Designing a minibinder against the toxin RelE

The target is the bacterial addiction module toxin RelE.

Target sequence: MKFIVEKLPAAAAEINALEQSQKELLNKEYETIEKQGLEYVRVRPLQKEIFEIKSNELRSLFKYKAGAIIVIGVVFVKKTQKTPKEKIKLAIKRLKEV

Starting binder sequence: SEFDRAVERLDRVLERLGRLGARLGPRLDPDRARLLFSRAQIRVFGIAAAAPNAPELLREARRVSEPRLRRFARIVREAAAQ

Backbone model:
């Protein structure tokens, strides 16, 4: 099931701050979602309609939007084994209007 | 509907995980269990987002998913505590 990948301005800024190899990895992951579907990347639900894409050390937090769209709200480098509660709260806040 | 069938599939996965948890207890693999649950839940939301009535179905997907996520967490927790 193919989806359009949109990015909030704040998430786009977080991606731009990544190392080039990390940007390339995420762009390939997002391209896979658009061309093949979410079943071809590592996705899990978190809470409050927030989902997580796991791409090596990178995490993209997103929400579904009508029209077969996912909206990336937060991108970060994982520093611990679990997703920090601060990042989940930030995604909920940023994606509230989605 | 396709949405209703996806929710039914999610419920069947939860029923299977409940039986596995009761049988296996601490031997239930929580990572494998989460993978199965996540795949079924992602399908519910994906179908909802792609439907012509997506706003309504996304609200419904959220409503039906909350108790099912809690049920999943309970299955894993209770299996680990056996």
């Amino acid at each position: 099931m193919k989806f359009i990948v949109e990015k909030l301005p704040a998430a786009a800024a977080e991606i731009n701050a990544l190392e080039q190899s990390q940007k390339e990895l995420l762009n390939k992951e997002y391209e896979t979602i658009e061309k093949q579907g979410l079943e071809y990347v590592r996705v899990r639900p978190l809470q409050k309609e927030i989902f997580e894409i796991k791409s090596n050390e990178l995490r993209s937090l997103f929400k579904y939007k009508a029209g077969a769209i996912i909206v990336i709200g937060v991108v970060f480098v994982k520093k611990t084994q679990k997703t920090p509660k601060e990042k989940i709260k930030l995604a909920i806040k940023r994606l509230k209007e989605v | 509907s396709e949405f209703d069938r996806a929710v039914e599939r999610l419920d069947r996965v939860l029923e299977r995980l409940g039986r596995l948890g009761a049988r296996l207890g601490p031997r239930l693999d929580p990572d494998r269990a989460r993978l199965l649950f996540s795949r079924a839940q992602i399908r519910v939301f994906g179908i909802a987002a792609a439907a012509p009535n997506a706003p309504e179905l996304l609200r419904e997907a959220r409503r039906v998913s909350e108790p099912r996520l809690r049920r999943f967490a309970r299955i894993v927790r209770e299996a680990a505590a056996q």

All structures and changes in binding described here come from computation, and none has been measured.

1. Binder residue I42, in helix 2, rests against target L38, V43 and F51, while the binder's loop residue P52 makes no lasting contact with RelE. What follows from I42→A together with P52→S? The pair is predicted to diminish binding, so the starting design remains the incumbent, the best design so far. The variant cannot be placed reliably on the target. Alanine is probably too short to cover that hydrophobic patch, though the loop substitution may also contribute.

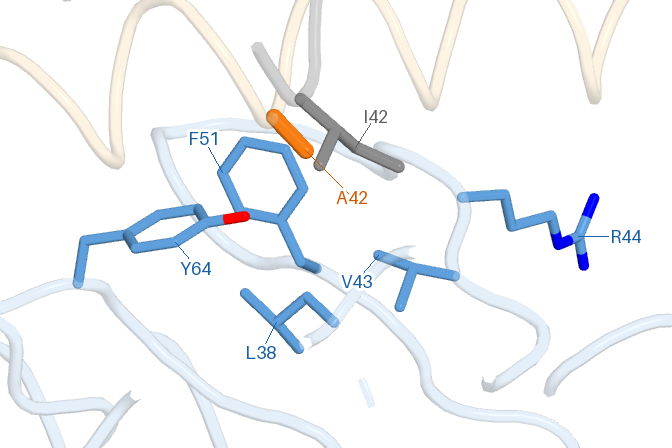
The I42→A substitution near target L38, V43, R44, F51 and Y64, with the old side chain gray, the new one orange and target residues blue. These views use one predicted model apiece and draw its polar contacts as dashes; some don't hold up in repeat predictions, and the text doesn't count them.

2. Also in helix 2, binder F37 lies against target P45, and binder I47 grazes target M1. How do the polar replacements F37→N and I47→Q fare? Predicted affinity is far lower, and no dependable binding arrangement emerges. Aromatic rings stack well on proline, so losing the ring is a plausible cause, although the two substitutions are not tested separately.

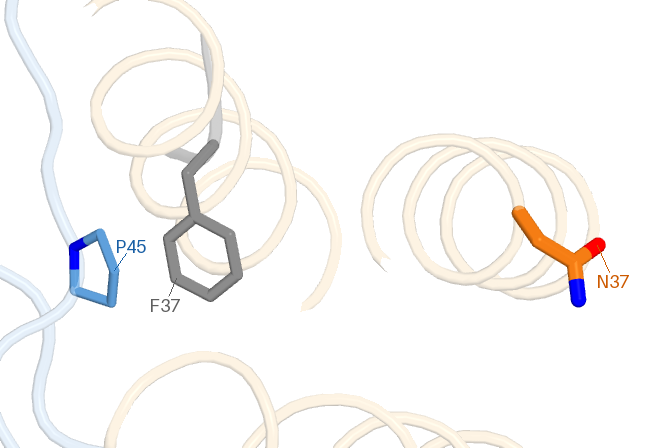
F37→N beside target P45, with the variant laid onto the incumbent's pose.

3. Binder F45, in helix 2, sits against the aromatic target residues F51 and Y64. What does adding a hydroxyl through F45→Y do? Predicted binding is essentially unchanged, and the incumbent stays. Tyrosine keeps both aromatic partners, while binder I42 loses its contact with target F51. In this setting the two rings appear to do much the same job.

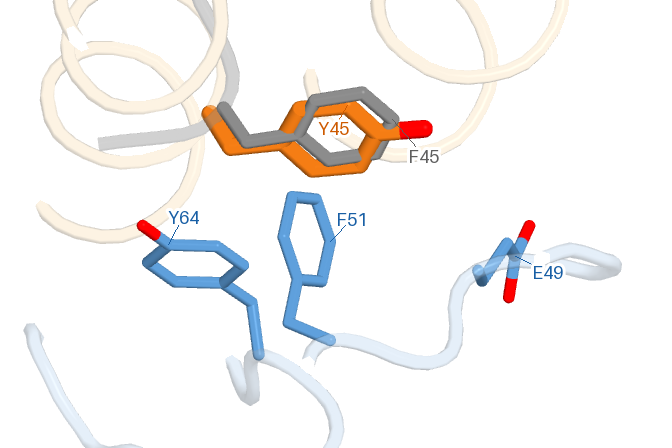
F45→Y with target E49, F51 and Y64.

4. In helix 3, binder R62 lies against target E49 and forms a salt bridge with it. What happens when R62→G removes the side chain? The substitution is predicted to boost binding greatly, and this variant becomes the incumbent. Glycine only brushes target E49. The contacts do not explain the gain, since a salt bridge disappears and nothing evident replaces it.

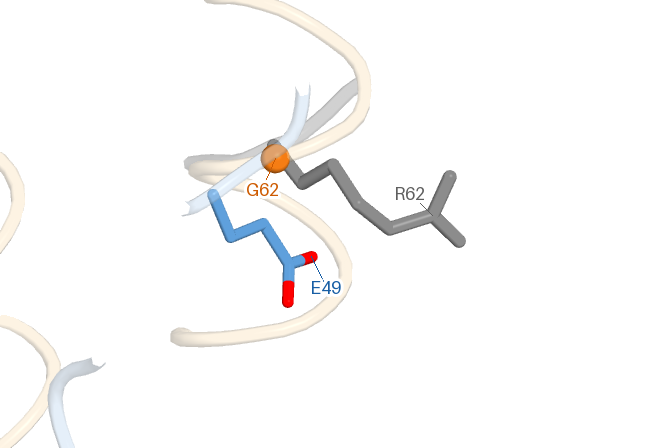
R62→G next to target E49.

5. With G62 now in the binder, its F45 still meets target F51 and Y64. How does F45→Y behave in this background? Here it is expected to hurt, and it is not kept. The tyrosine holds both aromatic contacts and adds a hydrogen bond to the backbone of target K48, but binder S38 parts from target R44, and binder A49 no longer rests on target Y64. The new bond may come at the cost of fit elsewhere along the helix.

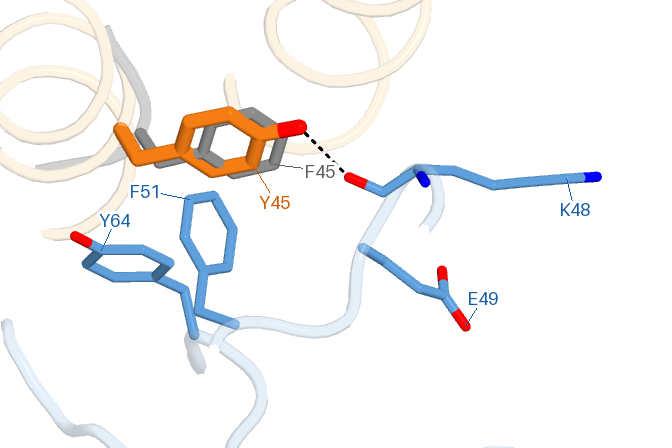
F45→Y among target K48, E49, F51 and Y64.

6. Binder A49, near the end of helix 2, touches target Y64, and its backbone forms hydrogen bonds with the backbone of target G67 and A68. What is the effect of A49→R? Predicted binding is sharply reduced. No trustworthy model of the complex results, but a likely reason is crowding: where two backbones come this close, a long charged side chain may have nowhere to go.

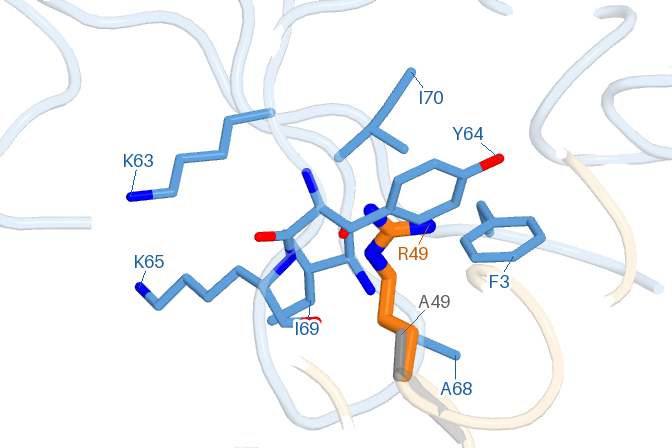
A49→R laid onto the incumbent's pose, with target F3, K63, Y64, K65, A68, I69 and I70.

7. The ring of binder F37 leans on target P45. What if F37→P puts a different kind of ring there? This is expected to reduce affinity greatly, and the binder's position on RelE becomes uncertain. Proline lacks both the aromatic face and the backbone hydrogen that a helix uses for bonding, so it probably removes a contact and distorts helix 2 at once.

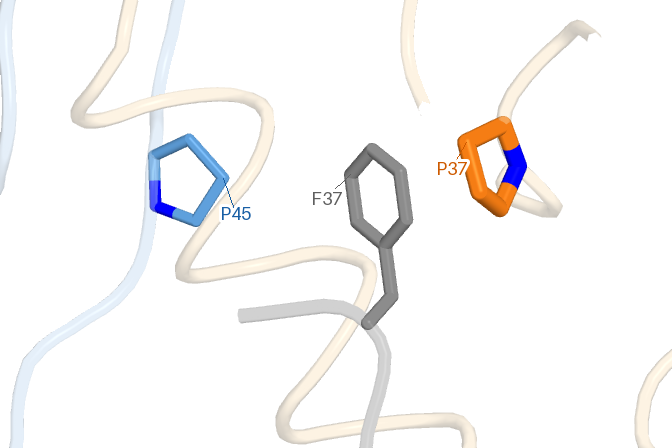
F37→P and target P45, with the variant superimposed on the incumbent's pose.

8. Binder R34, in helix 2, lies against target R44, and binder F45 contacts target F51 and Y64. What comes of combining R34→E with F45→Y? Predicted affinity is much higher, and both substitutions join G62 in the new incumbent. Binder E34 forms a salt bridge with target R44, while Y45 keeps its aromatic partners and bonds to the backbone of target K48. Variant 5 differs from this one only at position 34, so the gain points to the glutamate, which presumably turns repulsion between two positive charges into attraction.

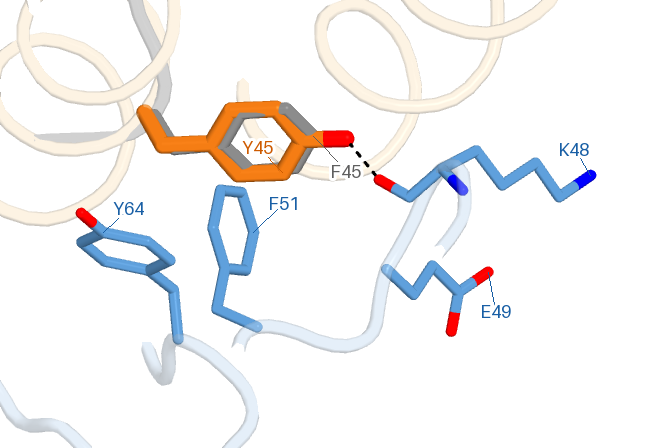
The F45→Y substitution of this pair, with target K48, E49, F51 and Y64.

9. Binder A73, in helix 3, has no consistent contact with RelE. Does the longer reach of A73→K matter? Predicted binding stays about the same, so alanine is retained. The lysine just skims target L46, which suggests that this position lies at the fringe of the interface.

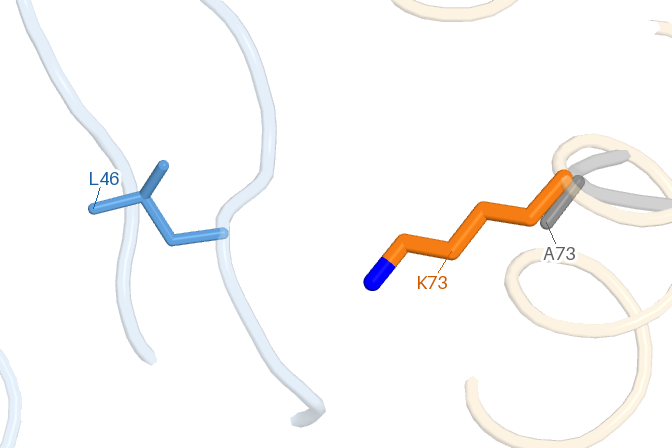
A73→K near target L46.

10. In the incumbent, binder I42 contacts target L38 and V43, and binder I47 lightly touches target M1. Where do I42→K and I47→M lead? Together they are predicted to diminish binding severely. The lysine still meets target V43, but trades packing against L38 for a hydrogen bond to its backbone, and binder A49 loses target Y64. The methionine remains marginal. A charge on a hydrophobic patch is the likelier problem, though the pairing leaves that unproven.

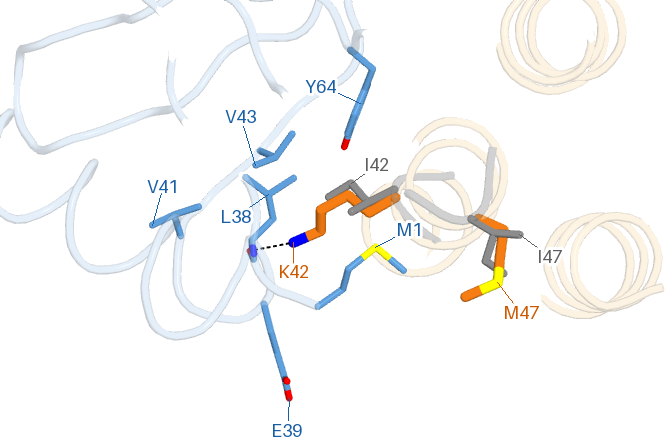
I42→K and I47→M with target M1, L38, E39, V41, V43 and Y64.

11. Binder Y45 lies against target F51 and Y64 and bonds to the backbone of target K48, while its neighbour G46 only grazes target M1, F3 and Y64. What happens when Y45→W and G46→A enlarge both? The pair is expected to enhance affinity, and both are carried forward in a new incumbent. Tryptophan gives up the hydrogen bond but spans target E49, F51 and Y64, and alanine settles against target M1 and F3. Binder A49 also gains target F3, while binder L58 loses target Y64. Fuller packing may explain the result, as may alanine's greater liking for helices, but neither substitution can be credited alone.

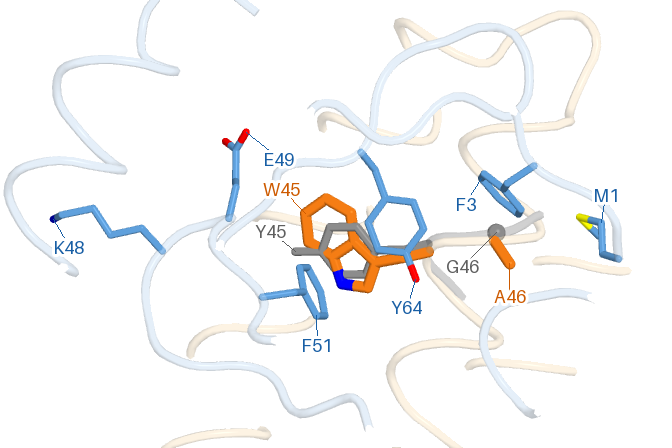
Y45→W and G46→A with target M1, F3, K48, E49, F51 and Y64.

12. Two helix 2 residues of the binder approach target M1, I47 faintly and A50 more fully. How does the design respond to I47→L with A50→R? Predicted affinity is far lower. Yet leucine now sits against target M1, and arginine reaches target M1, F3 and A68 and bonds to the backbone of target K2. These added contacts do not account for the loss, although holding a charge among nonpolar groups could be costly.

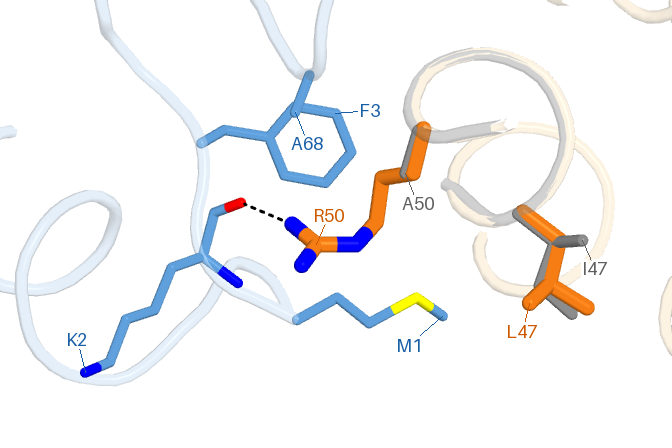
A50→R and I47→L with target M1, K2, F3 and A68.

13. Binder E34 now forms salt bridges with both target R44 and K54, and binder A54, in helix 3, touches target A66. What do E34→D and A54→S bring? They are expected to hurt badly. The binder shifts on the target, and aspartate makes no stable contact, while serine keeps target A66 and bonds to the backbone of target G67. Aspartate, one carbon shorter, may fail to reach the positive pair, though the serine could also drive the shift.

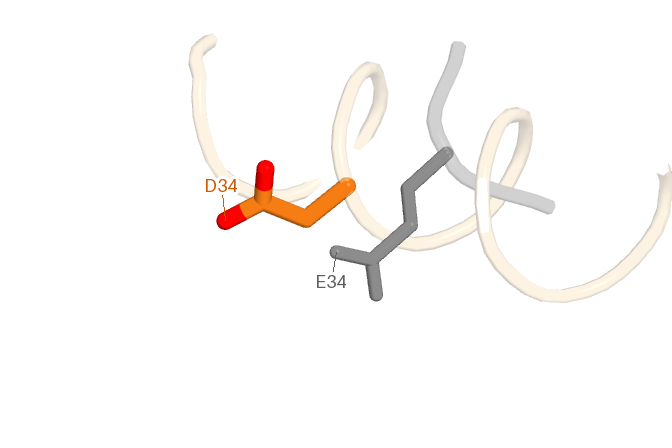
E34→D, with the old binder laid onto the new pose and no target residue near enough to be drawn.

14. Binder I42 covers target L38, V43 and F51, and binder W45 covers target E49, F51 and Y64. What if I42→Y and W45→V swap the places of the branched and aromatic side chains? Predicted binding is greatly reduced, with no reliable placement of the binder. Tyrosine may be too bulky for the first site, valine too small for the second, or both.

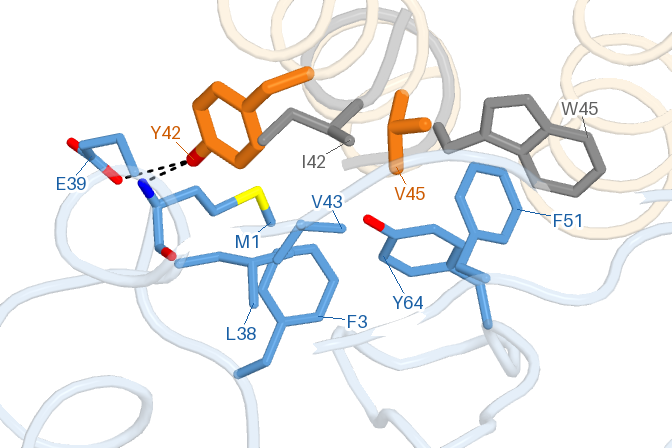
I42→Y and W45→V with target M1, F3, L38, E39, V43, F51 and Y64.

15. Binder W45 meets target E49, F51 and Y64, while binder L69, in helix 3, adjoins target P45. What is the result of W45→F plus L69→R? The combination is expected to reduce affinity. Phenylalanine keeps the two aromatic partners but loses target E49. Arginine leaves target P45 to lie along Q47 and bond to the backbone of L46. Either loss of packing could be responsible.

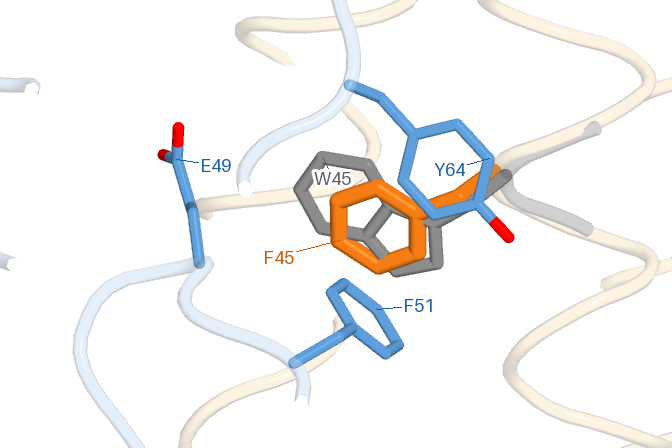
W45→F beside target E49, F51 and Y64.

16. Binder S38, in helix 2, sits against target R44, and binder W45 against target E49, F51 and Y64. How do S38→R and W45→A work out together? They are predicted to diminish binding heavily, and the modelled complex is too uncertain to read contacts from. Chemistry suggests two causes: arginine brings a positive charge close to target R44, and alanine strips away the large aromatic surface.

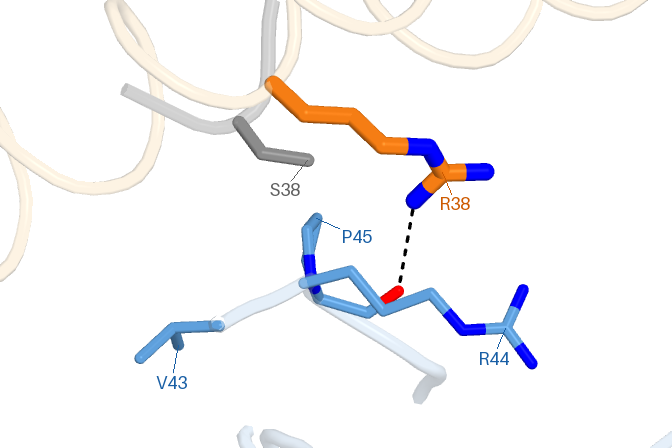
S38→R with target V43, R44 and P45.

17. Binder S38 contacts target R44, and binder A46 contacts target M1 and F3. What does extra hydrophobic bulk from S38→L and A46→V do? Predicted affinity is much lower, and the variant finds no convincing position on RelE. One or both sites may be too tight for a larger residue, and valine is also less suited to a helix than alanine.

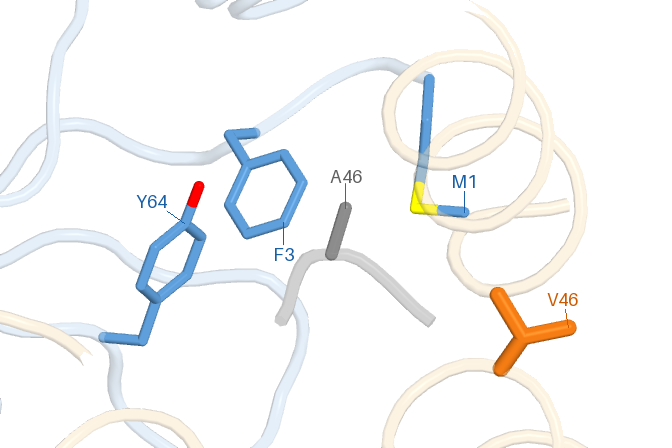
A46→V laid onto the incumbent's pose, with target M1, F3 and Y64.

18. Along helix 3, binder L58 rests on target K65 and A66, and binder L69 on target P45. What changes with L58→V and L69→F, which keep both positions hydrophobic? The pair is expected to hurt greatly. Valine has no lasting contact with the target, whereas phenylalanine still meets target P45. The lost reach at position 58 is a plausible cause, though the bulkier ring may contribute.

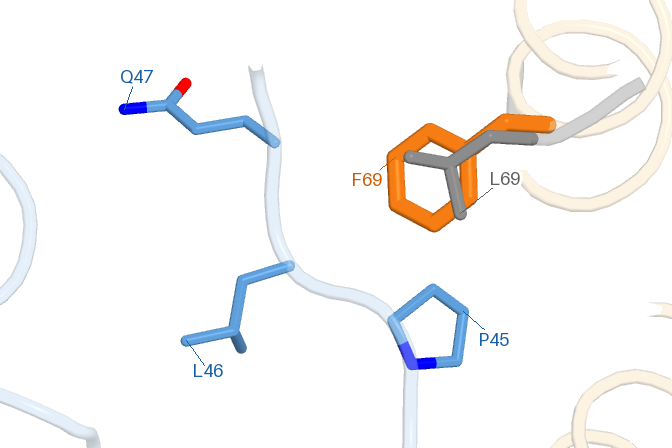
L69→F with target P45, L46 and Q47.

The best design overall is variant 11, which carries R34→E, F45→W, G46→A and R62→G relative to the start. Its predicted affinity is far higher than that of the starting design, and its interface is modelled with confidence.

Final binder sequence: SEFDRAVERLDRVLERLGRLGARLGPRLDPDRAELLFSRAQIRVWAIAAAAPNAPELLREAGRVSEPRLRRFARIVREAAAQ

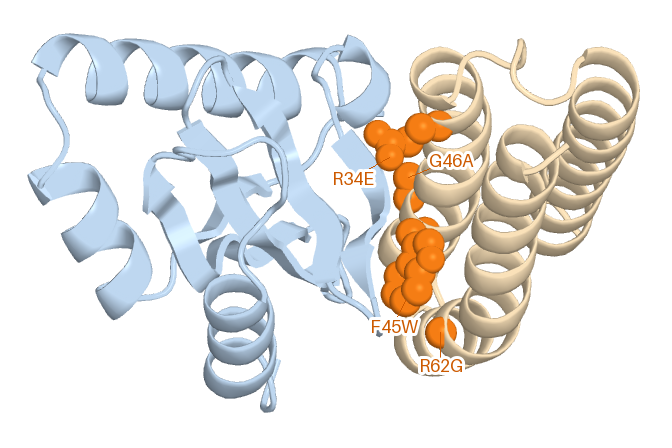
The whole final complex, with the target pale blue, the binder pale orange and the side chains that differ from the start as orange spheres.

Against RelE, the predictions favor a binder whose helix 2 presents a closely fitted hydrophobic face. In the best design this means an aromatic ring at position 37 on target P45, isoleucine at 42 on target L38, V43 and F51, and tryptophan at 45 across target E49, F51 and Y64. Small residues at binder positions 38, 46, 49 and 50 appear to let the helix lie close, with the backbone of A49 bonded to the target loop at G67 and A68. Many of these preferences are inferred from paired substitutions and are correspondingly less certain.

The clearest predicted gains come from replacing two binder arginines. Position 34 favors glutamate, which has the charge and length to meet target R44 and K54, and position 62 favors glycine for reasons the contacts do not reveal. Helix 3 adds nonpolar support, with binder A54, P55 and L58 around target A66, and binder L69 joining F37 and Q41 at target P45.

The predictions argue against positive charge facing target R44, charged or differently sized residues at binder position 42, and proline at 37. They also disfavor variants that lose the aromatic ring at 37 or 45, shorten the side chain at 34 or 58, or add bulk at the small positions, even when those variants gain a hydrogen bond.